How does a binder grip a surface that mixes greasy side chains, acidic groups and exposed backbone? This site on a DUF861 domain-containing protein from Paracoccaceae combines leucine-rich strands with polar loops, so a nanobody covering it must also compensate for the water it displaces. All structures and binding effects here are computed, not measured.

Target: MSHPNVFALTPESSTLAKLEPCSVVPPEAVIDGNPQERGALLLESADGKMVVGIWECTPYAEVFESYPGDEFCQVLSGKVTLTDADGHESTFVAGDSYVVPKGFKGTFRVVESMRKYYALYTG

Starting nanobody: QVQLVESGGGLVQAGDSLRLACAASGITGSNATMGWFRQAPGKEREYIARILWSTGLTYYADSVKGRYTISRDNAKNTAYLQMNSLKPEDTANYYCAAFVLKLTPYGIIRLLYWGQGTQVTVSS

Predicted complex (target, then binder):
């Protein structure tokens, strides 16, 4: 009986991963720019409710009406801002981490092409 | 356009082994999970196994655990299902599937693509 291996999530691991074009951003949510996304799915829970991966994208902005899950992100490169419904803007760069709680309403903006590790739970 | 083509089905005897293949095209591997399902006559489709393309992490239904092995060959964009110690109750049409998760403003949807199926018949 085999057991699964540990998968390292280091900055170096993100540059070695084979990132491929993806389409996570809903086109109708985009308010600025033209996101060119790439990613890799690194873990999916057996029930499909939790995913862990790498996502990178070129500059753009989108509106979250009610974010569909709880998300932890670690920024590996670039710059991103999140602006909440009250207009408070938070900026994150390489080495920063942030969470987006389920139900979050606001604006997500990639200011400089960015790459992140993420873990998203939708259950 | 995503296409999945199964092969390797056939008639075998109880105790035999069989290897199914699913050749995929039009799908980016790093963002996908590949899987196998089966449907016996008169029964609902049953999940068997899946493999996460990027890491090779595998998942199995309890009904086949220990007897079946899912694997992939990234260079050939092909997933395999090795079936050992086959029993008459394994007789079914076997389908390859590909899963791609997409976030929408209203939730997560799972884009699901199916192959045409390949018949496996296990005689006693």
């Amino acid at each position: 009986m085999s057991h699964p291996n540990v998968f390292a999530l280091t900055p170096e691991s993100s540059t070695l991963a084979k990132l491929e074009p993806c389409s996570v951003v809903p086109p109708e949510a985009v308010i600025d720019g033209n996101p060119q996304e790439r990613g890799a799915l690194l873990l999916e829970s057996a029930d499909g409710k939790m995913v862990v991966g790498i996502w990178e994208c070129t500059p753009y902005a989108e509106v979250f009406e009610s974010y569909p899950g709880d998300e932890f992100c670690q920024v590996l490169s670039g710059k991103v801002t999140l602006t909440d419904a009250d207009g408070h803007e938070s900026t994150f760069v390489a080495g920063d981490s942030y969470v987006v709680p389920k139900g979050f309403k606001g604006t997500f903006r990639v200011v400089e092409s960015m790459r992140k590790y993420y873990a998203l739970y939708t259950g | 356009q995503v296409q999945l083509v199964e092969s390797g089905g056939g008639l075998v005897q109880a105790g035999d082994s069989l290897r199914l293949a699913c050749a995929a095209s039009g799908i980016t591997g790093s963002n996908a999970t590949m899987g196998w399902f089966r449907q016996a006559p008169g029964k609902e489709r049953e999940y068997i196994a899946r493999i996460l393309w990027s890491t090779g992490l595998t998942y199995y239904a309890d009904s086949v655990k220990g007897r079946y092995t899912i694997s992939r060959d990234n260079a050939k964009n092909t997933a395999y299902l090795q079936m050992n110690s086959l029993k008459p109750e394994d007789t079914a049409n076997y389908y390859c599937a590909a899963f791609v998760l997409k976030l929408t403003p209203y939730g997560i949807i799972r884009l699901l693509y199916w192959g045409q199926g390949t018949q496996v018949t296990v005689s006693s």

Numbering is sequential along each chain, not by an antibody scheme. Mutations are in the nanobody, and the residues it contacts are the target's. Each mutant is compared with the parent, the best design so far.

## Mutant 1

Gly29 in CDR1 hydrogen-bonds through its backbone to target Glu20; Ile109 in CDR3 makes no lasting contact. Is binding lost with Gly29Phe and Ile109Leu?

Prediction: Yes, binding declines, and the parent stays. No reliable pose emerges, so contacts cannot explain why.

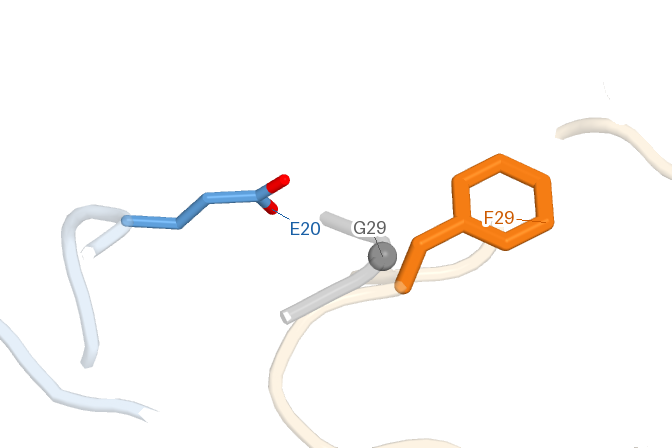
Gly29Phe beside target Glu20, with the old side chain gray, the new one orange and the target blue. Dashes in these pictures mark polar contacts in a single prediction; the text counts only contacts that most of the models share.

## Mutant 2

Gly29 bonds to target Glu20, and Ile108 in CDR3 rests against Leu120 and Thr122. Would Gly29Phe with Ile108Leu be expected to raise or lower binding?

Prediction: Lower it, most likely, so neither is kept. The pose is uncertain, and neither mutation can be singled out.

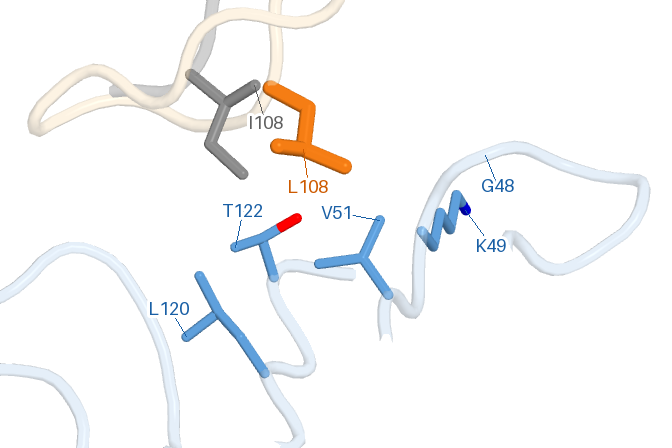
Ile108Leu near target Val51, Leu120 and Thr122.

## Mutant 3

Ser30 in CDR1 hydrogen-bonds to target Lys18, Glu20 and Leu41 and touches Ala40; Thr104 in CDR3 grazes Pro26 and Pro68. Would I regret ordering Ser30His with Thr104Tyr?

Prediction: Probably; binding gets worse, and the parent stands. There is no dependable pose, but histidine may crowd the serine's niche.

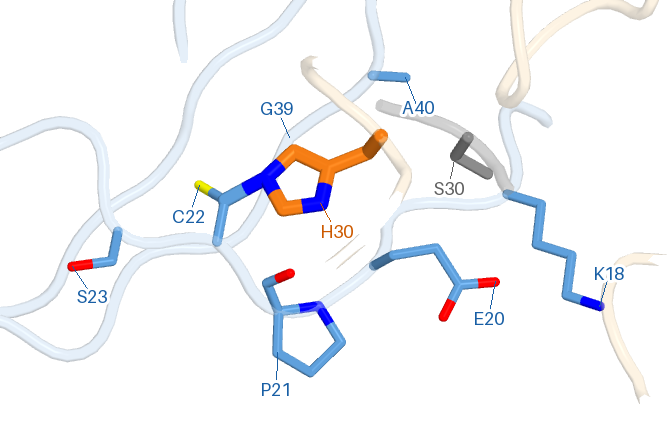
Ser30His among target Lys18, Glu20 and Ala40.

## Mutant 4

Leu52 in CDR2 lies against target Leu41, Leu42 and Leu43; Pro105 in CDR3 meets Pro26. Can you say whether Leu52Ile with Pro105Leu raises binding?

Prediction: It does, and this becomes the parent. Ile52 contacts Leu41, Leu42 and Glu44, while Leu105 reaches the helical Glu28 and Ala29. Isoleucine's branching may suit the strand, or leucine's reach the helix; the effects are not separated.

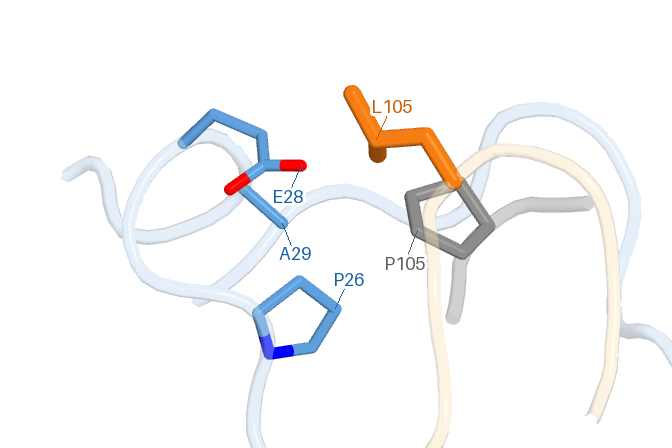
Pro105Leu near target Pro26, Glu28 and Ala29.

## Mutant 5

Gly29 still bonds to target Glu20, and Ile109 has no steady partner. On this parent, do Gly29Phe and Ile109Leu give the target a stronger binder?

Prediction: No, a weaker one, which is dropped. Phe29 only brushes Glu20, and Leu109 stays unengaged. Nanobody Asn31 loses its bonds to the backbone of Glu20, Gly39 and Ala40, suggesting that CDR1 shifts in this combination.

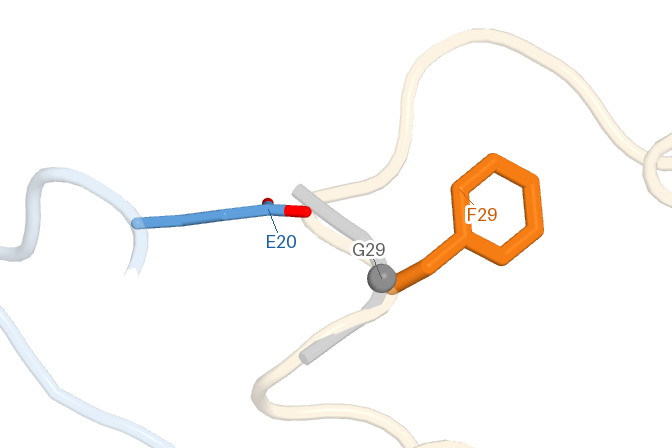
Gly29Phe beside target Glu20.

## Mutant 6

In CDR3, Leu103 touches target Val24, and Ile108 touches Pro68, Leu120 and Thr122. Do Leu103Phe and Ile108Leu leave binding intact?

Prediction: Yes, and they improve it; both carry forward. Phe103 forms a backbone-to-backbone hydrogen bond with Val24 and nestles among Val24, Pro26, Tyr67, Pro68 and Leu120. Leu108 merely skims the isoleucine's partners. The ring plausibly fills this hydrophobic patch better, though it is not tested alone.

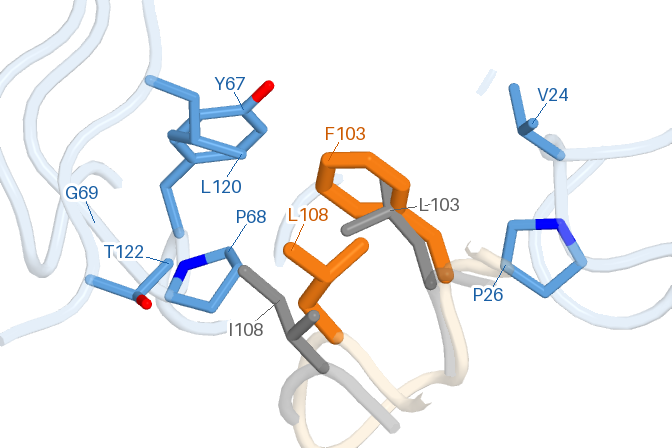
Leu103Phe and Ile108Leu among target Val24, Tyr67, Pro68 and Leu120.

## Mutant 7

Ile52 contacts target Leu41, Leu42 and Glu44; Tyr59 in CDR2 bonds to Glu44's backbone and touches Ala46. Is binding lost with Ile52Lys and Tyr59Trp?

Prediction: Yes, binding declines sharply, and both are discarded. No clear pose forms. Lysine may bury a charge among leucines, and tryptophan lacks tyrosine's hydroxyl.

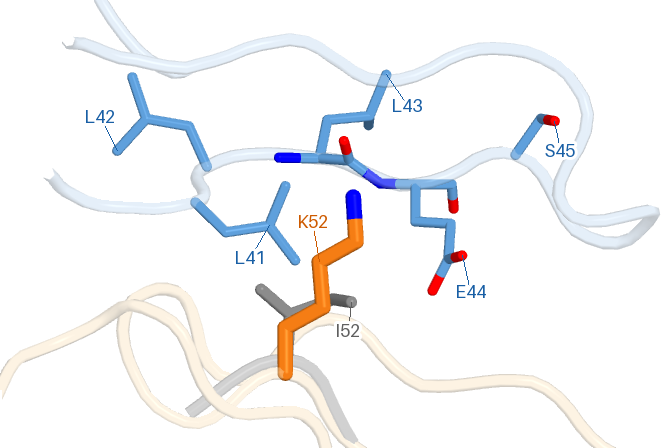
Ile52Lys laid onto the parent's pose, near target Leu41, Leu42 and Glu44.

## Mutant 8

Asn31 in CDR1 hydrogen-bonds to target backbone at Glu20, Pro21, Gly39 and Ala40, Ser54 in CDR2 at Leu41, and Lys102 in CDR3 at Ser23. Would Asn31Ile, Ser54Ala and Lys102Arg raise or lower binding?

Prediction: Lower it greatly, most likely; the parent remains. The pose is unresolved, perhaps because isoleucine and alanine side chains cannot hydrogen-bond.

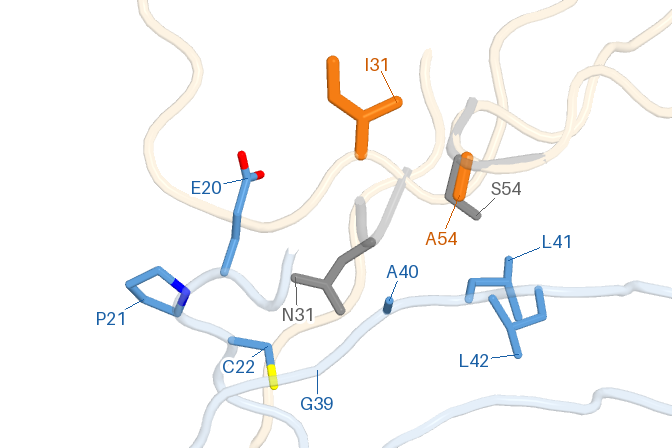
Asn31Ile and Ser54Ala laid onto the parent's pose, near target Glu20, Gly39 and Leu41.

## Mutant 9

Asn31 and Ser54 hold those same backbone groups, and Phe103 occupies the patch around target Val24. Would I regret ordering Asn31Ile, Ser54Ala and Phe103Met?

Prediction: Probably; binding gets much worse, with no trustworthy pose, and none is kept. The mutations shared with mutant 8 are suspects, though losing the ring may also hurt.

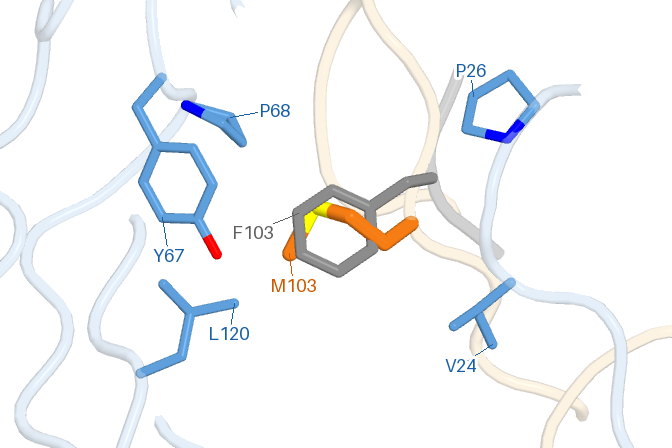
Phe103Met among target Val24, Tyr67 and Leu120.

## Mutant 10

Ser30 sits against target Glu20 and Ala40, and Leu105 against Glu28 and Ala29. Does Ser30Thr with Leu105Phe raise binding?

Prediction: It doesn't; it lowers it steeply, and the parent stays. The nanobody cannot be placed reliably. Either position may lack room for the added bulk.

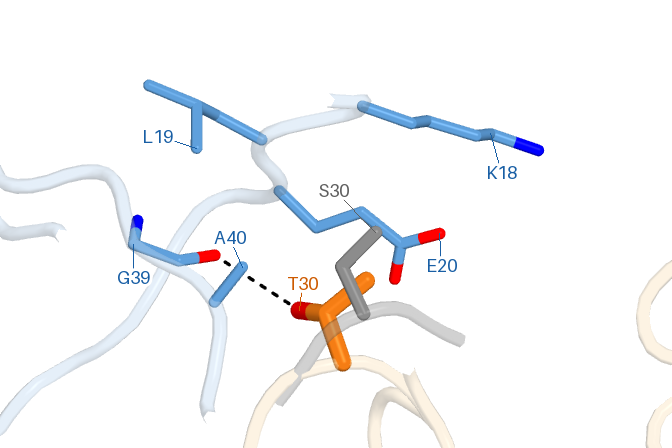
Ser30Thr near target Lys18, Glu20 and Ala40.

## Mutant 11

Thr55 in CDR2 touches target Phe7 and Leu42 and bonds to Leu42's backbone; Tyr59 bonds to Glu44's. Do Thr55Val and Tyr59Phe give the target a stronger partner?

Prediction: No, a weaker one, which is set aside. Val55 keeps its packing, Phe59 moves to Pro4, and both hydrogen bonds vanish. Nanobody Leu101 gains contact with Leu41, but Ser30 loses bonds to Lys18 and Glu20 and contact with Ala40. The missing hydroxyls probably help align the interface.

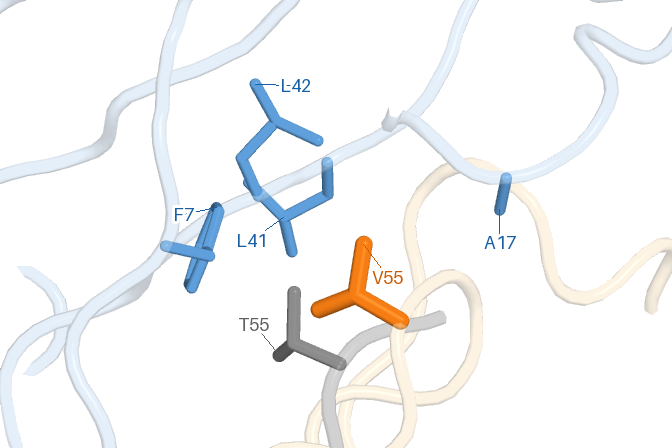
Thr55Val beside target Phe7 and Leu42.

## Mutant 12

Thr55 and Lys102 bond to target backbone at Leu42 and Ser23, respectively; Thr104 grazes Pro26. Do Thr55Leu, Lys102Phe and Thr104Val leave binding intact?

Prediction: No, they impair it severely and are dropped. No convincing pose appears. Hydrophobic replacements may leave those backbone groups unpartnered.

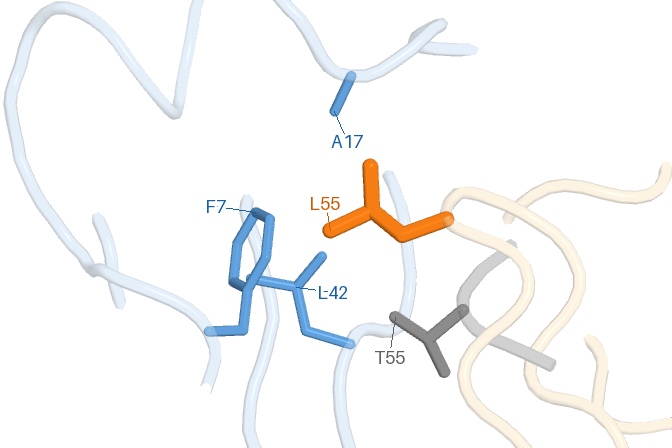
Thr55Leu near target Phe7, Ala17 and Leu42.

## Mutant 13

Ser30 and Asn31 bridge the target's Glu20 loop and Ala40 strand. Is binding lost with Ser30Gly and Asn31Gln?

Prediction: Yes, heavily, so the parent stands. Gly30 retains only its backbone bonds to Glu20 and Leu41. Gln31 touches Cys22 and Gly39 but bonds only to Ala40, and nanobody Lys102 releases Ser23. Glycine lacks the hydroxyl, and glutamine may be too long for asparagine's network.

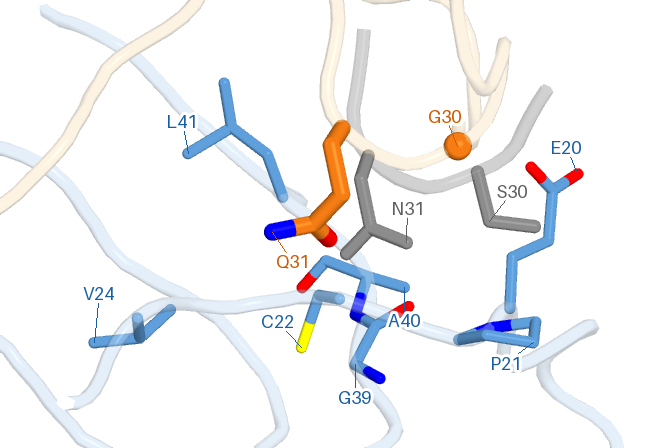
Asn31Gln and Ser30Gly among target Glu20, Cys22, Gly39 and Ala40.

## Mutant 14

Thr55 lies against target Phe7 and Leu42; Phe99 in CDR3 brushes Glu44. Would Thr55Glu with Phe99Val raise or lower binding?

Prediction: Lower it substantially, most likely; neither is retained. The pose is uncertain, but a carboxylate seems ill suited to these hydrophobic neighbors.

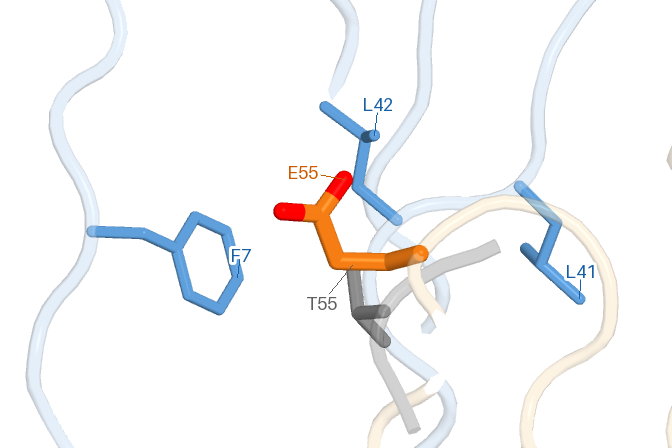
Thr55Glu near target Phe7, Leu41 and Leu42.

## Mutant 15

Phe103 pairs its backbone with target Val24, and Leu105 leans on Glu28 and Ala29. Would I regret ordering Phe103Pro with Leu105Tyr?

Prediction: Probably; binding is far worse, no pose is dependable, and the parent remains. Proline lacks both the aromatic ring and a backbone NH, a plausible cause, though tyrosine's bulk may contribute.

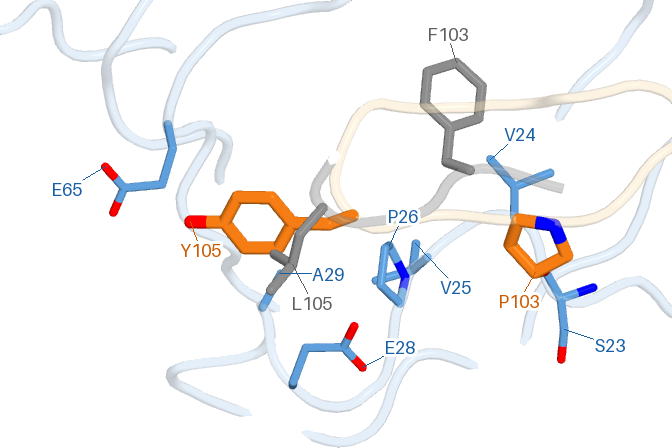
Phe103Pro and Leu105Tyr near target Val24, Pro26, Glu28 and Ala29.

## Mutant 16

In CDR2, Ile52 contacts target Leu41, Leu42 and Glu44, and Leu57 contacts Phe7. Can you say whether Ile52Leu with Leu57Val raises binding?

Prediction: It doesn't; it lowers it sharply, and both are discarded. Without a reliable pose, the size of the drop is unexplained. Leucine is accommodated at 52 in the starting design, so Val57 may fall short of Phe7.

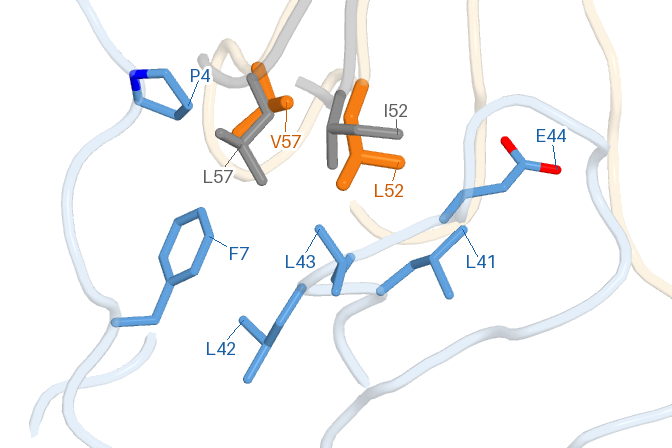
Ile52Leu and Leu57Val near target Phe7, Leu41 and Leu42.

## Mutant 17

Gly29 now only grazes target Glu20, Leu57 rests on Phe7, and Gly107 in CDR3 brushes Pro68. Do Gly29Phe, Leu57Ile and Gly107Glu give the target a stronger partner?

Prediction: Yes, a far stronger one, and all carry forward. Phe29's backbone bonds to Glu20, while Ile57 and Glu107 keep their predecessors' contacts. Nanobody Thr28 gains a bond to Pro21's backbone and Ser30 one to Glu20; Ile52 reaches Leu43, and Ser54 loses its bond to Leu41. CDR1 may be better seated, but no single mutation earns the credit, and Gly29Phe also appears in three losing mutants.

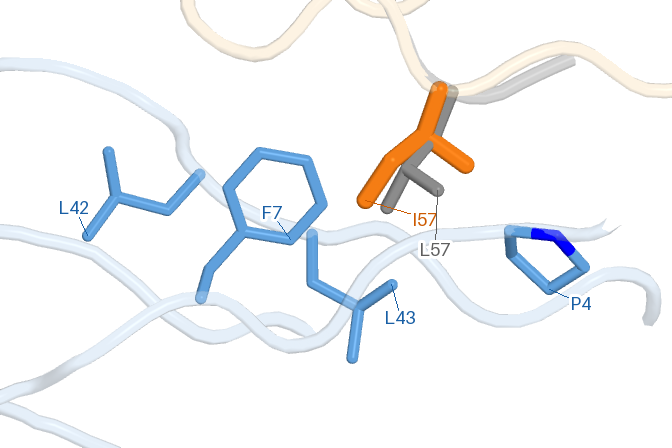
Leu57Ile near target Pro4, Phe7 and Leu42.

## What the target wants

Mutant 17 is the best design, predicted to bind far better than the start. It carries Gly29Phe, Leu52Ile, Leu57Ile, Leu103Phe, Pro105Leu, Gly107Glu and Ile108Leu.

Final nanobody: QVQLVESGGGLVQAGDSLRLACAASGITFSNATMGWFRQAPGKEREYIARIIWSTGITYYADSVKGRYTISRDNAKNTAYLQMNSLKPEDTANYYCAAFVLKFTLYELIRLLYWGQGTQVTVSS

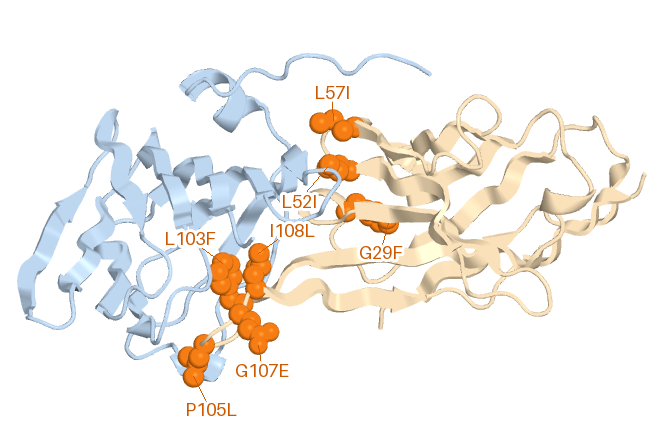
The final complex, with the target pale blue, the nanobody pale orange and side chains that differ from the start as orange spheres.

The predictions favor well-fitted polar side chains facing the target's backbone: nanobody Ser30, Asn31, Thr55, Tyr59 and Lys102. Thr33 and Arg110, never mutated, meet target Glu44 with a hydrogen bond and a salt bridge, respectively.

For packing, they favor an aromatic ring at 103 in the patch around target Val24 and Tyr67, isoleucines at 52 and 57 against the leucine-rich strand and Phe7, and leucine at 105 against the helix.

They disfavor combinations that resize 30 or 31, strip the hydroxyls from 55 and 59, put charge at 52 or 55, remove the ring at 103 or add one at 105. Because every mutation comes with others, these preferences are inferences, and each is best judged in the context of its parent.